User: The target is the BRCT domain of DNA ligase from Buchnera aphidicola subsp. Baizongia pistaciae: DNNNTLFRKKIVFSGSFSNFSRSKIIELSKKLGIIVVSSVSKSVDYIIIGKKPGRKLIKAKKFSIPGIYEKEFLNIINVYL
The starting nanobody, numbered sequentially: EVQLVESGGGLVQPGGSLRLSCAASGRISMILLMAWYRQAPGKGRELVAGIQGSVNIRYADSVKGRFTISRDNAKNTLYLQMNSLRPEDTAVYYCAALVMVPNESPGAWRFFHMYWGQGTLVTVSS

Reply: Every structure and every gain, loss or tie here is computed rather than measured.

User: In the binder's CDR3, Phe112 rests against target Tyr46 and Ile68 and shares a backbone hydrogen bond with Gly67. Where does p.Phe112Trp stand relative to the starting template?

Reply: Behind it in predicted binding. The design has no reliable modelled placement, so its contacts are unknown. The larger indole may not fit.

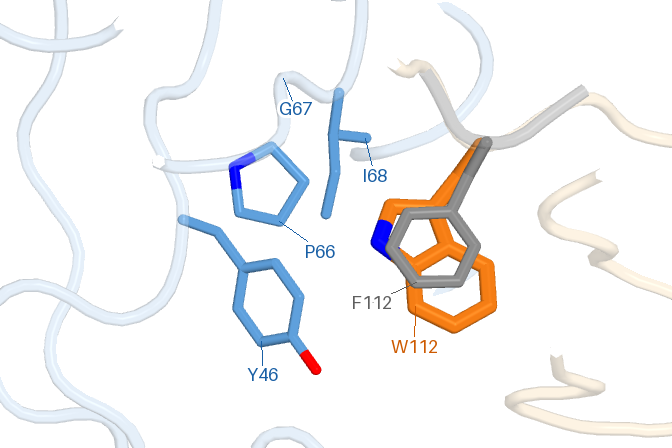
Binder p.Phe112Trp beside target Tyr46, Gly67 and Ile68, with the old side chain gray, the new one orange and target residues blue. In every panel, a dashed line is a polar contact in that particular model; the text goes by what most predictions agree on, which may be fewer bonds.

User: Met100 in CDR3 lies against target Pro66. Would p.Met100Leu disrupt binding?

Reply: No, predicted binding improves, and this design becomes the template. Leucine also meets Pro66 and, being less flexible, may lose less freedom on settling there.

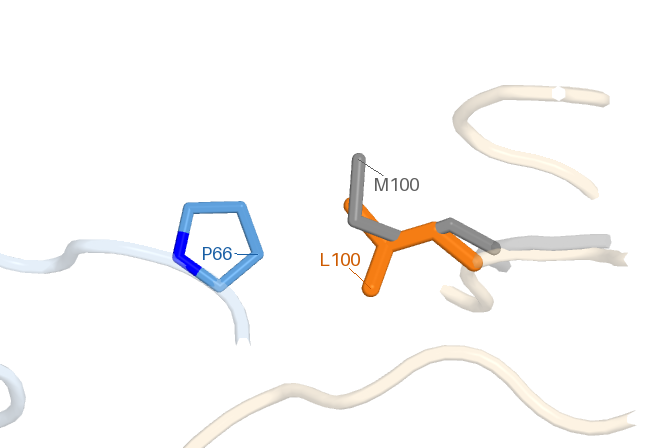
Binder p.Met100Leu beside target Pro66.

User: Asn103 in CDR3 makes no lasting target contact. Does p.Asn103Ala retain less affinity than the template?

Reply: No, it is predicted to hold far more, and the mutation is kept. Alanine makes no lasting contact either. Binder Arg58 gains a hydrogen bond to the backbone of target Asn78, but the contacts don't readily explain so large a gain.

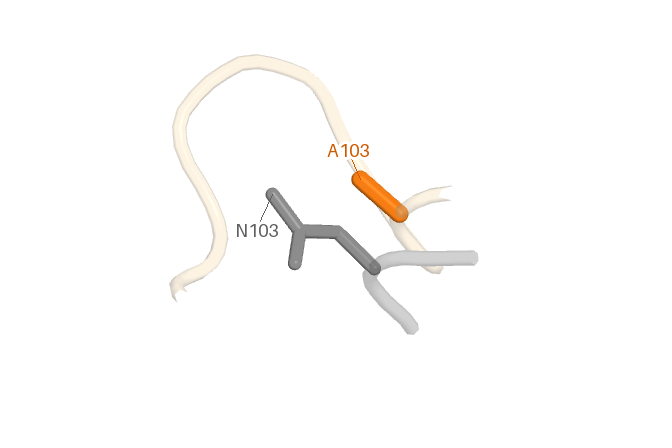
Binder p.Asn103Ala, with no target residue close enough to draw.

User: Ser54 in CDR2 grazes target Asp1. How does p.Ser54Asn affect the thermodynamic favourability of binding?

Reply: It is essentially unaffected in the predictions, so serine stays. Asparagine finds no steady partner, suggesting the original touch matters little.

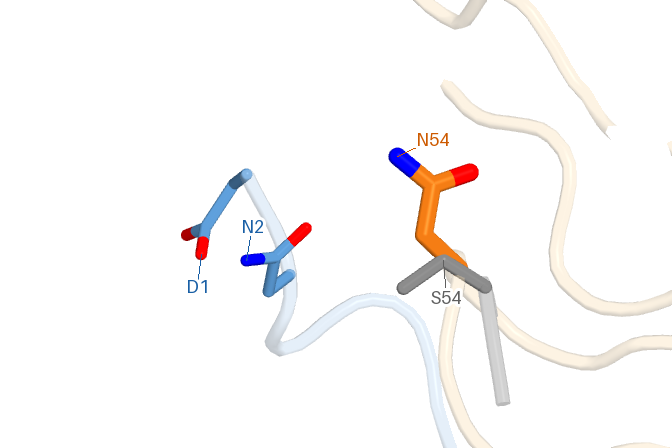
Binder p.Ser54Asn near target Asp1 and Asn2.

User: Leu32 in CDR1 nestles against target Asn4, Thr5 and Leu6. Where does p.Leu32Gln stand against the template?

Reply: Far behind in predicted binding. Glutamine loses those contacts and the binder shifts, bringing framework residues onto target Asn75 and Asn78 while its Leu100 leaves target Pro66. Leucine's nonpolar shape probably helps anchor the pose.

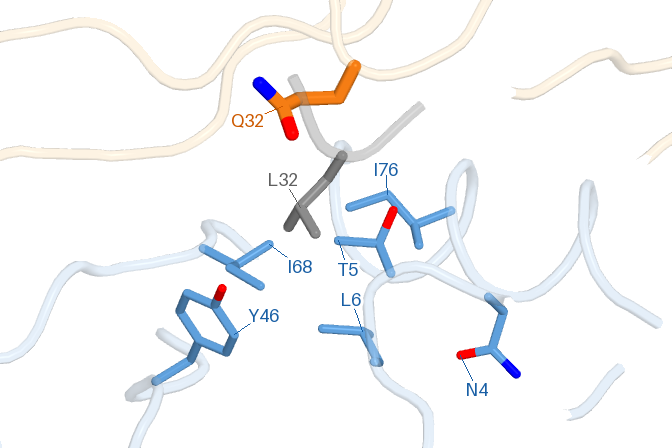
Binder p.Leu32Gln among target Asn4, Thr5, Leu6 and Ile76.

User: Its neighbour Leu33 leans on target Asn75. Would p.Leu33Ser disrupt binding?

Reply: Yes, modelled binding is severely disrupted. Serine only brushes target Ile76, and is probably too small and polar to cover this helix.

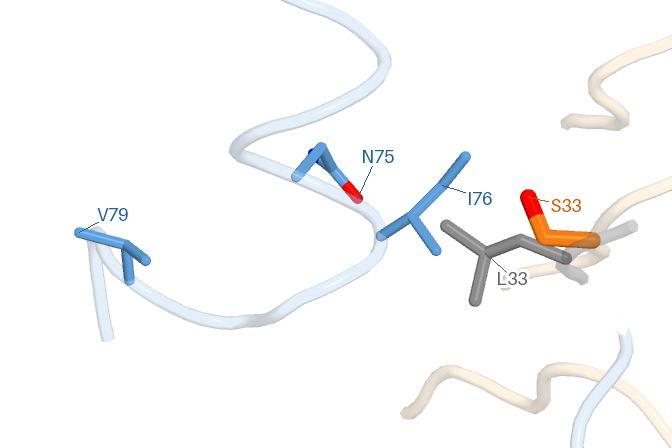
Binder p.Leu33Ser beside target Asn75, Ile76 and Val79.

User: Ile57 in CDR2 has no steady partner on the target. Does p.Ile57Pro retain less affinity?

Reply: No, it holds more predicted affinity and joins the template. Proline also stays off the target, but binder Leu47 and Arg58 gain packing against target Val79 and Tyr80, respectively, while Arg58 loses its bond to target Asn78. Proline's restricted backbone may help position the surrounding residues.

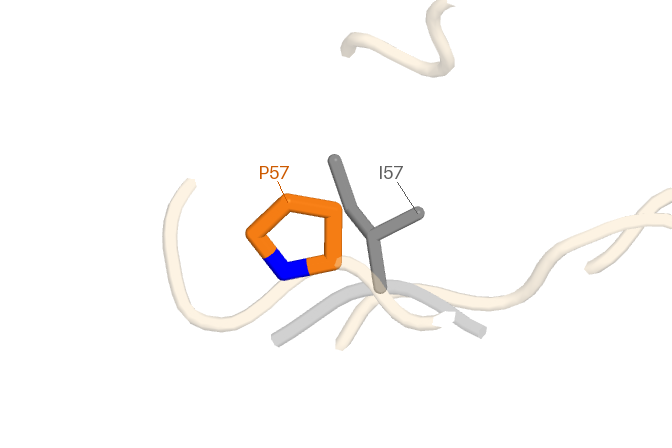
Binder p.Ile57Pro, with no target residue within drawing range.

User: Arg110 in CDR3 bonds backbone to backbone with target Gly67. How does p.Arg110Leu affect the favourability of binding?

Reply: It is computed to go down. That bond survives, but binder Trp109 loses its packing against target Ile49 and Gly67, even as binder Phe111 picks up Ile49. Arginine may support the loop's arrangement indirectly.

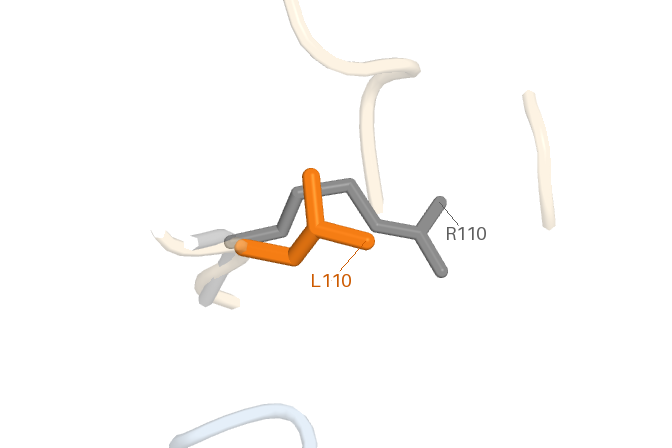
Binder p.Arg110Leu, with no target residue near enough to show.

User: Gln52 in CDR2 touches target Thr5 and Tyr80, with hydrogen bonds to Tyr80 and the Leu6 backbone. Where does p.Gln52Tyr stand?

Reply: About level in predicted binding, so the template keeps glutamine. Tyrosine preserves the packing and the Leu6 bond and reaches target Ile76, but the Tyr80 bond and neighbouring CDR2 backbone bonds go. The changes may cancel.

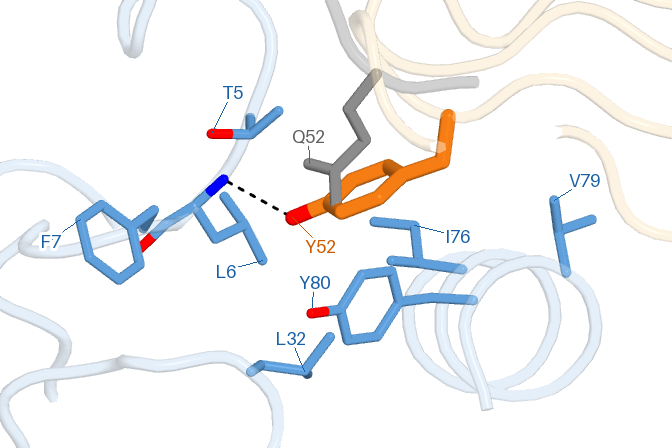
Binder p.Gln52Tyr among target Thr5, Leu6, Ile76 and Tyr80.

User: Back at binder Phe112, which sits on target Tyr46 and Ile68, would p.Phe112Gln disrupt binding?

Reply: Yes, predicted binding falls sharply. No dependable pose emerges, but a polar amide is plausibly a poor substitute for a ring on this hydrophobic patch.

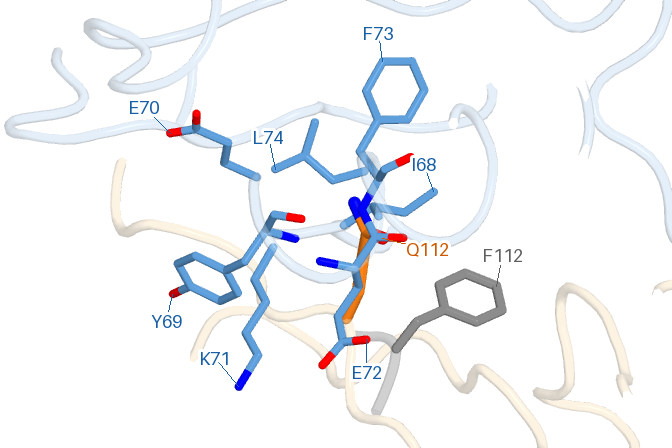
Binder p.Phe112Gln laid onto the template's pose, with target Ile68 through Leu74.

User: Does p.Phe112Val, replacing the same ring, retain less affinity than the template?

Reply: Yes, it is predicted to retain less. Valine keeps target Ile68 and the Gly67 bond but loses Tyr46, probably because it is too short.

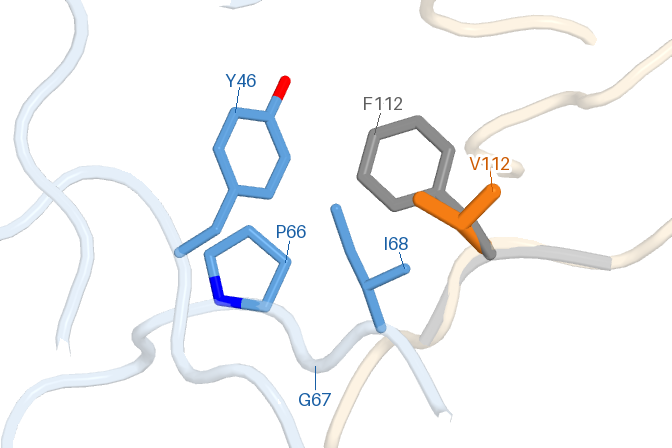
Binder p.Phe112Val beside target Tyr46, Gly67 and Ile68.

User: And how does p.Phe112Ile, on that same patch, affect the favourability of binding?

Reply: It goes down in the model. Isoleucine keeps target Tyr46, Ile68 and the Gly67 bond, so the partners alone don't explain the drop. A branched chain may fit them less snugly than a flat ring.

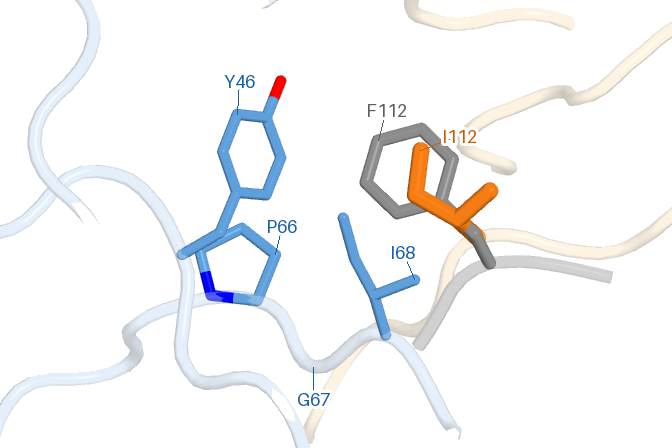
Binder p.Phe112Ile beside target Tyr46, Gly67 and Ile68.

User: Binder Leu32 now touches target Asn4, Thr5, Leu6 and Ile76. Where does p.Leu32Tyr stand relative to the template?

Reply: Far behind in computed binding. Tyrosine keeps those partners and adds hydrogen bonds to the Thr5 and Leu6 backbones, yet binder Leu33, Gly53 and Asn56 lose contacts with target Asn75, Asn4 and Tyr80, respectively. The site seems to prefer a compact nonpolar side chain over extra hydrogen bonds.

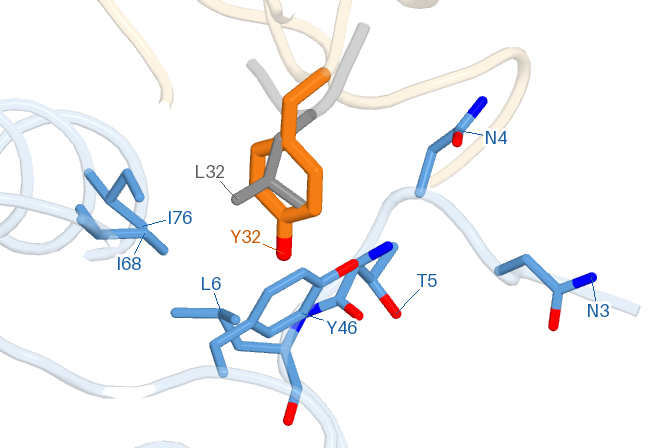
Binder p.Leu32Tyr among target Asn4, Thr5, Leu6 and Ile76.

User: Val55 in CDR2 skims target Thr5 and Tyr80. Would p.Val55Ile disrupt binding?

Reply: No, predicted binding looks undisturbed, and valine stays. Isoleucine only brushes target Asp1 and Asn2, so its extra carbon probably buries little surface.

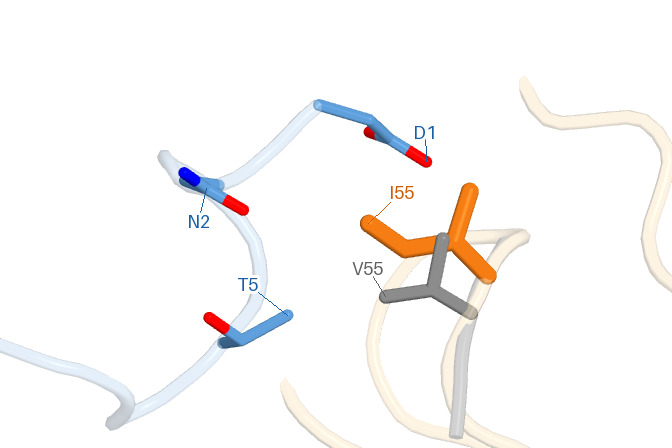
Binder p.Val55Ile near target Asp1, Asn2 and Thr5.

User: The mutation p.Phe112Tyr adds a hydroxyl to the ring facing target Tyr46 and Ile68. Does this design retain less affinity?

Reply: Yes, it is expected to retain less. Both contacts and the bond to target Gly67 persist, though binder Leu33 leaves target Asn75. The hydroxyl may be awkward to accommodate or costly to remove from water.

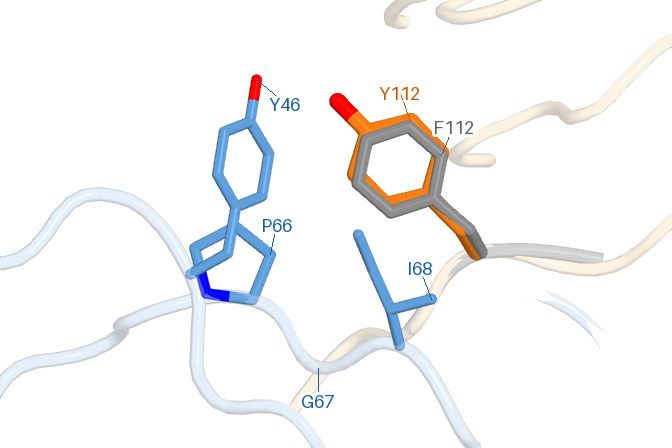
Binder p.Phe112Tyr beside target Tyr46, Gly67 and Ile68.

User: Phe111 in CDR3 rests on target Gly67 and Tyr69. How does p.Phe111Tyr affect the favourability of binding?

Reply: It is predicted to stay about the same, so the template is unchanged. Tyrosine makes the same contacts, suggesting that the ring does the work and the hydroxyl has room here.

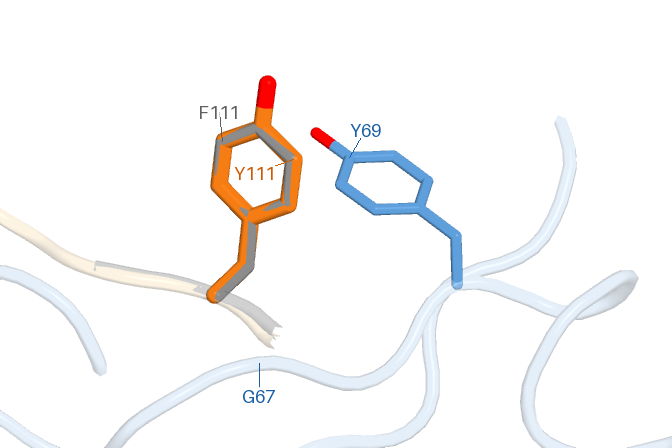
Binder p.Phe111Tyr beside target Gly67 and Tyr69.

User: Binder Arg110 holds target Gly67 only through its backbone. Where does p.Arg110Ile stand?

Reply: Behind the template in predicted binding. Isoleucine keeps the bond and adds target Pro66, but binder Trp109 loses target Ile49, Gly67 and its hydrogen bond to the Ile65 backbone. As with leucine, the cost may come from unsettling that tryptophan.

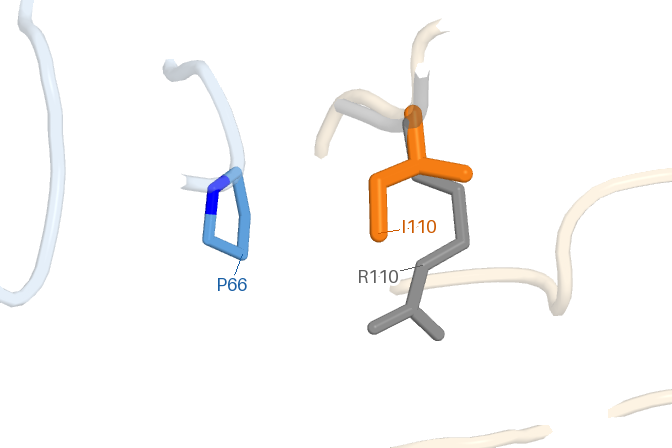
Binder p.Arg110Ile beside target Pro66.

User: Leu98 in CDR3 presses against the target helix at Glu72 and Ile76. Would p.Leu98Phe disrupt binding?

Reply: Yes, the predicted loss is large. Phenylalanine meets the same residues, while binder Leu33 loses target Asn75. The ring may crowd the site, though the contacts don't establish that.

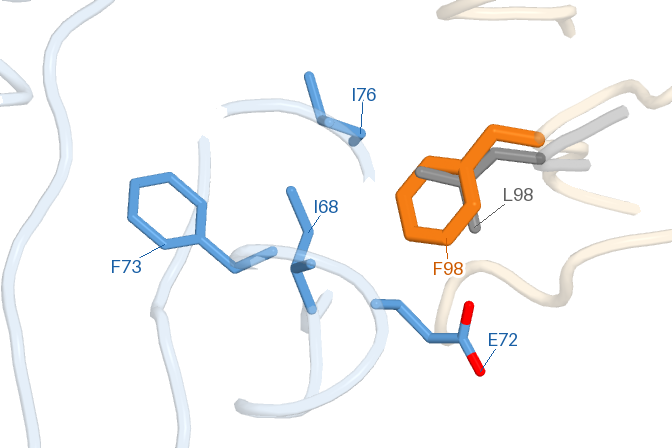
Binder p.Leu98Phe among target Ile68, Glu72, Phe73 and Ile76.

User: Which design is best overall?

Reply: The one carrying p.Ile57Pro/p.Met100Leu/p.Asn103Ala, predicted to bind far better than the start: EVQLVESGGGLVQPGGSLRLSCAASGRISMILLMAWYRQAPGKGRELVAGIQGSVNPRYADSVKGRFTISRDNAKNTLYLQMNSLRPEDTAVYYCAALVLVPAESPGAWRFFHMYWGQGTLVTVSS

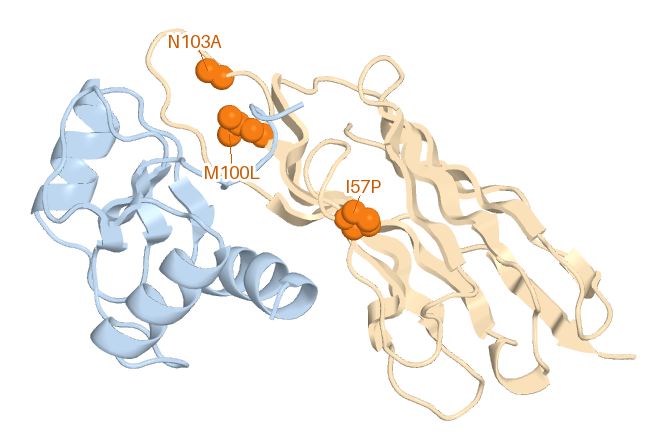
The final complex, with the target pale blue, the binder pale orange and side chains that differ from the start as orange spheres.

User: What does this target want from a binder?

Reply: The predictions favour a CDR3 that pairs its backbone with target Gly67 and surrounds that strand with aromatic rings. Binder Trp109 covers target Ile49, Leu57 and Lys61, and binder position 111 accepts phenylalanine or tyrosine. Position 112 prefers phenylalanine to every larger, smaller or more polar replacement tried.

They also favour leucine at binder positions 32, 33, 98 and 100, covering the target's N-terminal loop, its helix from Glu72 to Val79, and Pro66. Binder Pro57, Ala103 and Arg110 are preferred even without steady side-chain contacts, while the swaps tried at 52, 54 and 55 make little difference.

The changes to avoid, by these predictions, are polar replacements at binder 32 and 33, bulky rings at 32 and 98, and branched hydrophobic side chains at 110.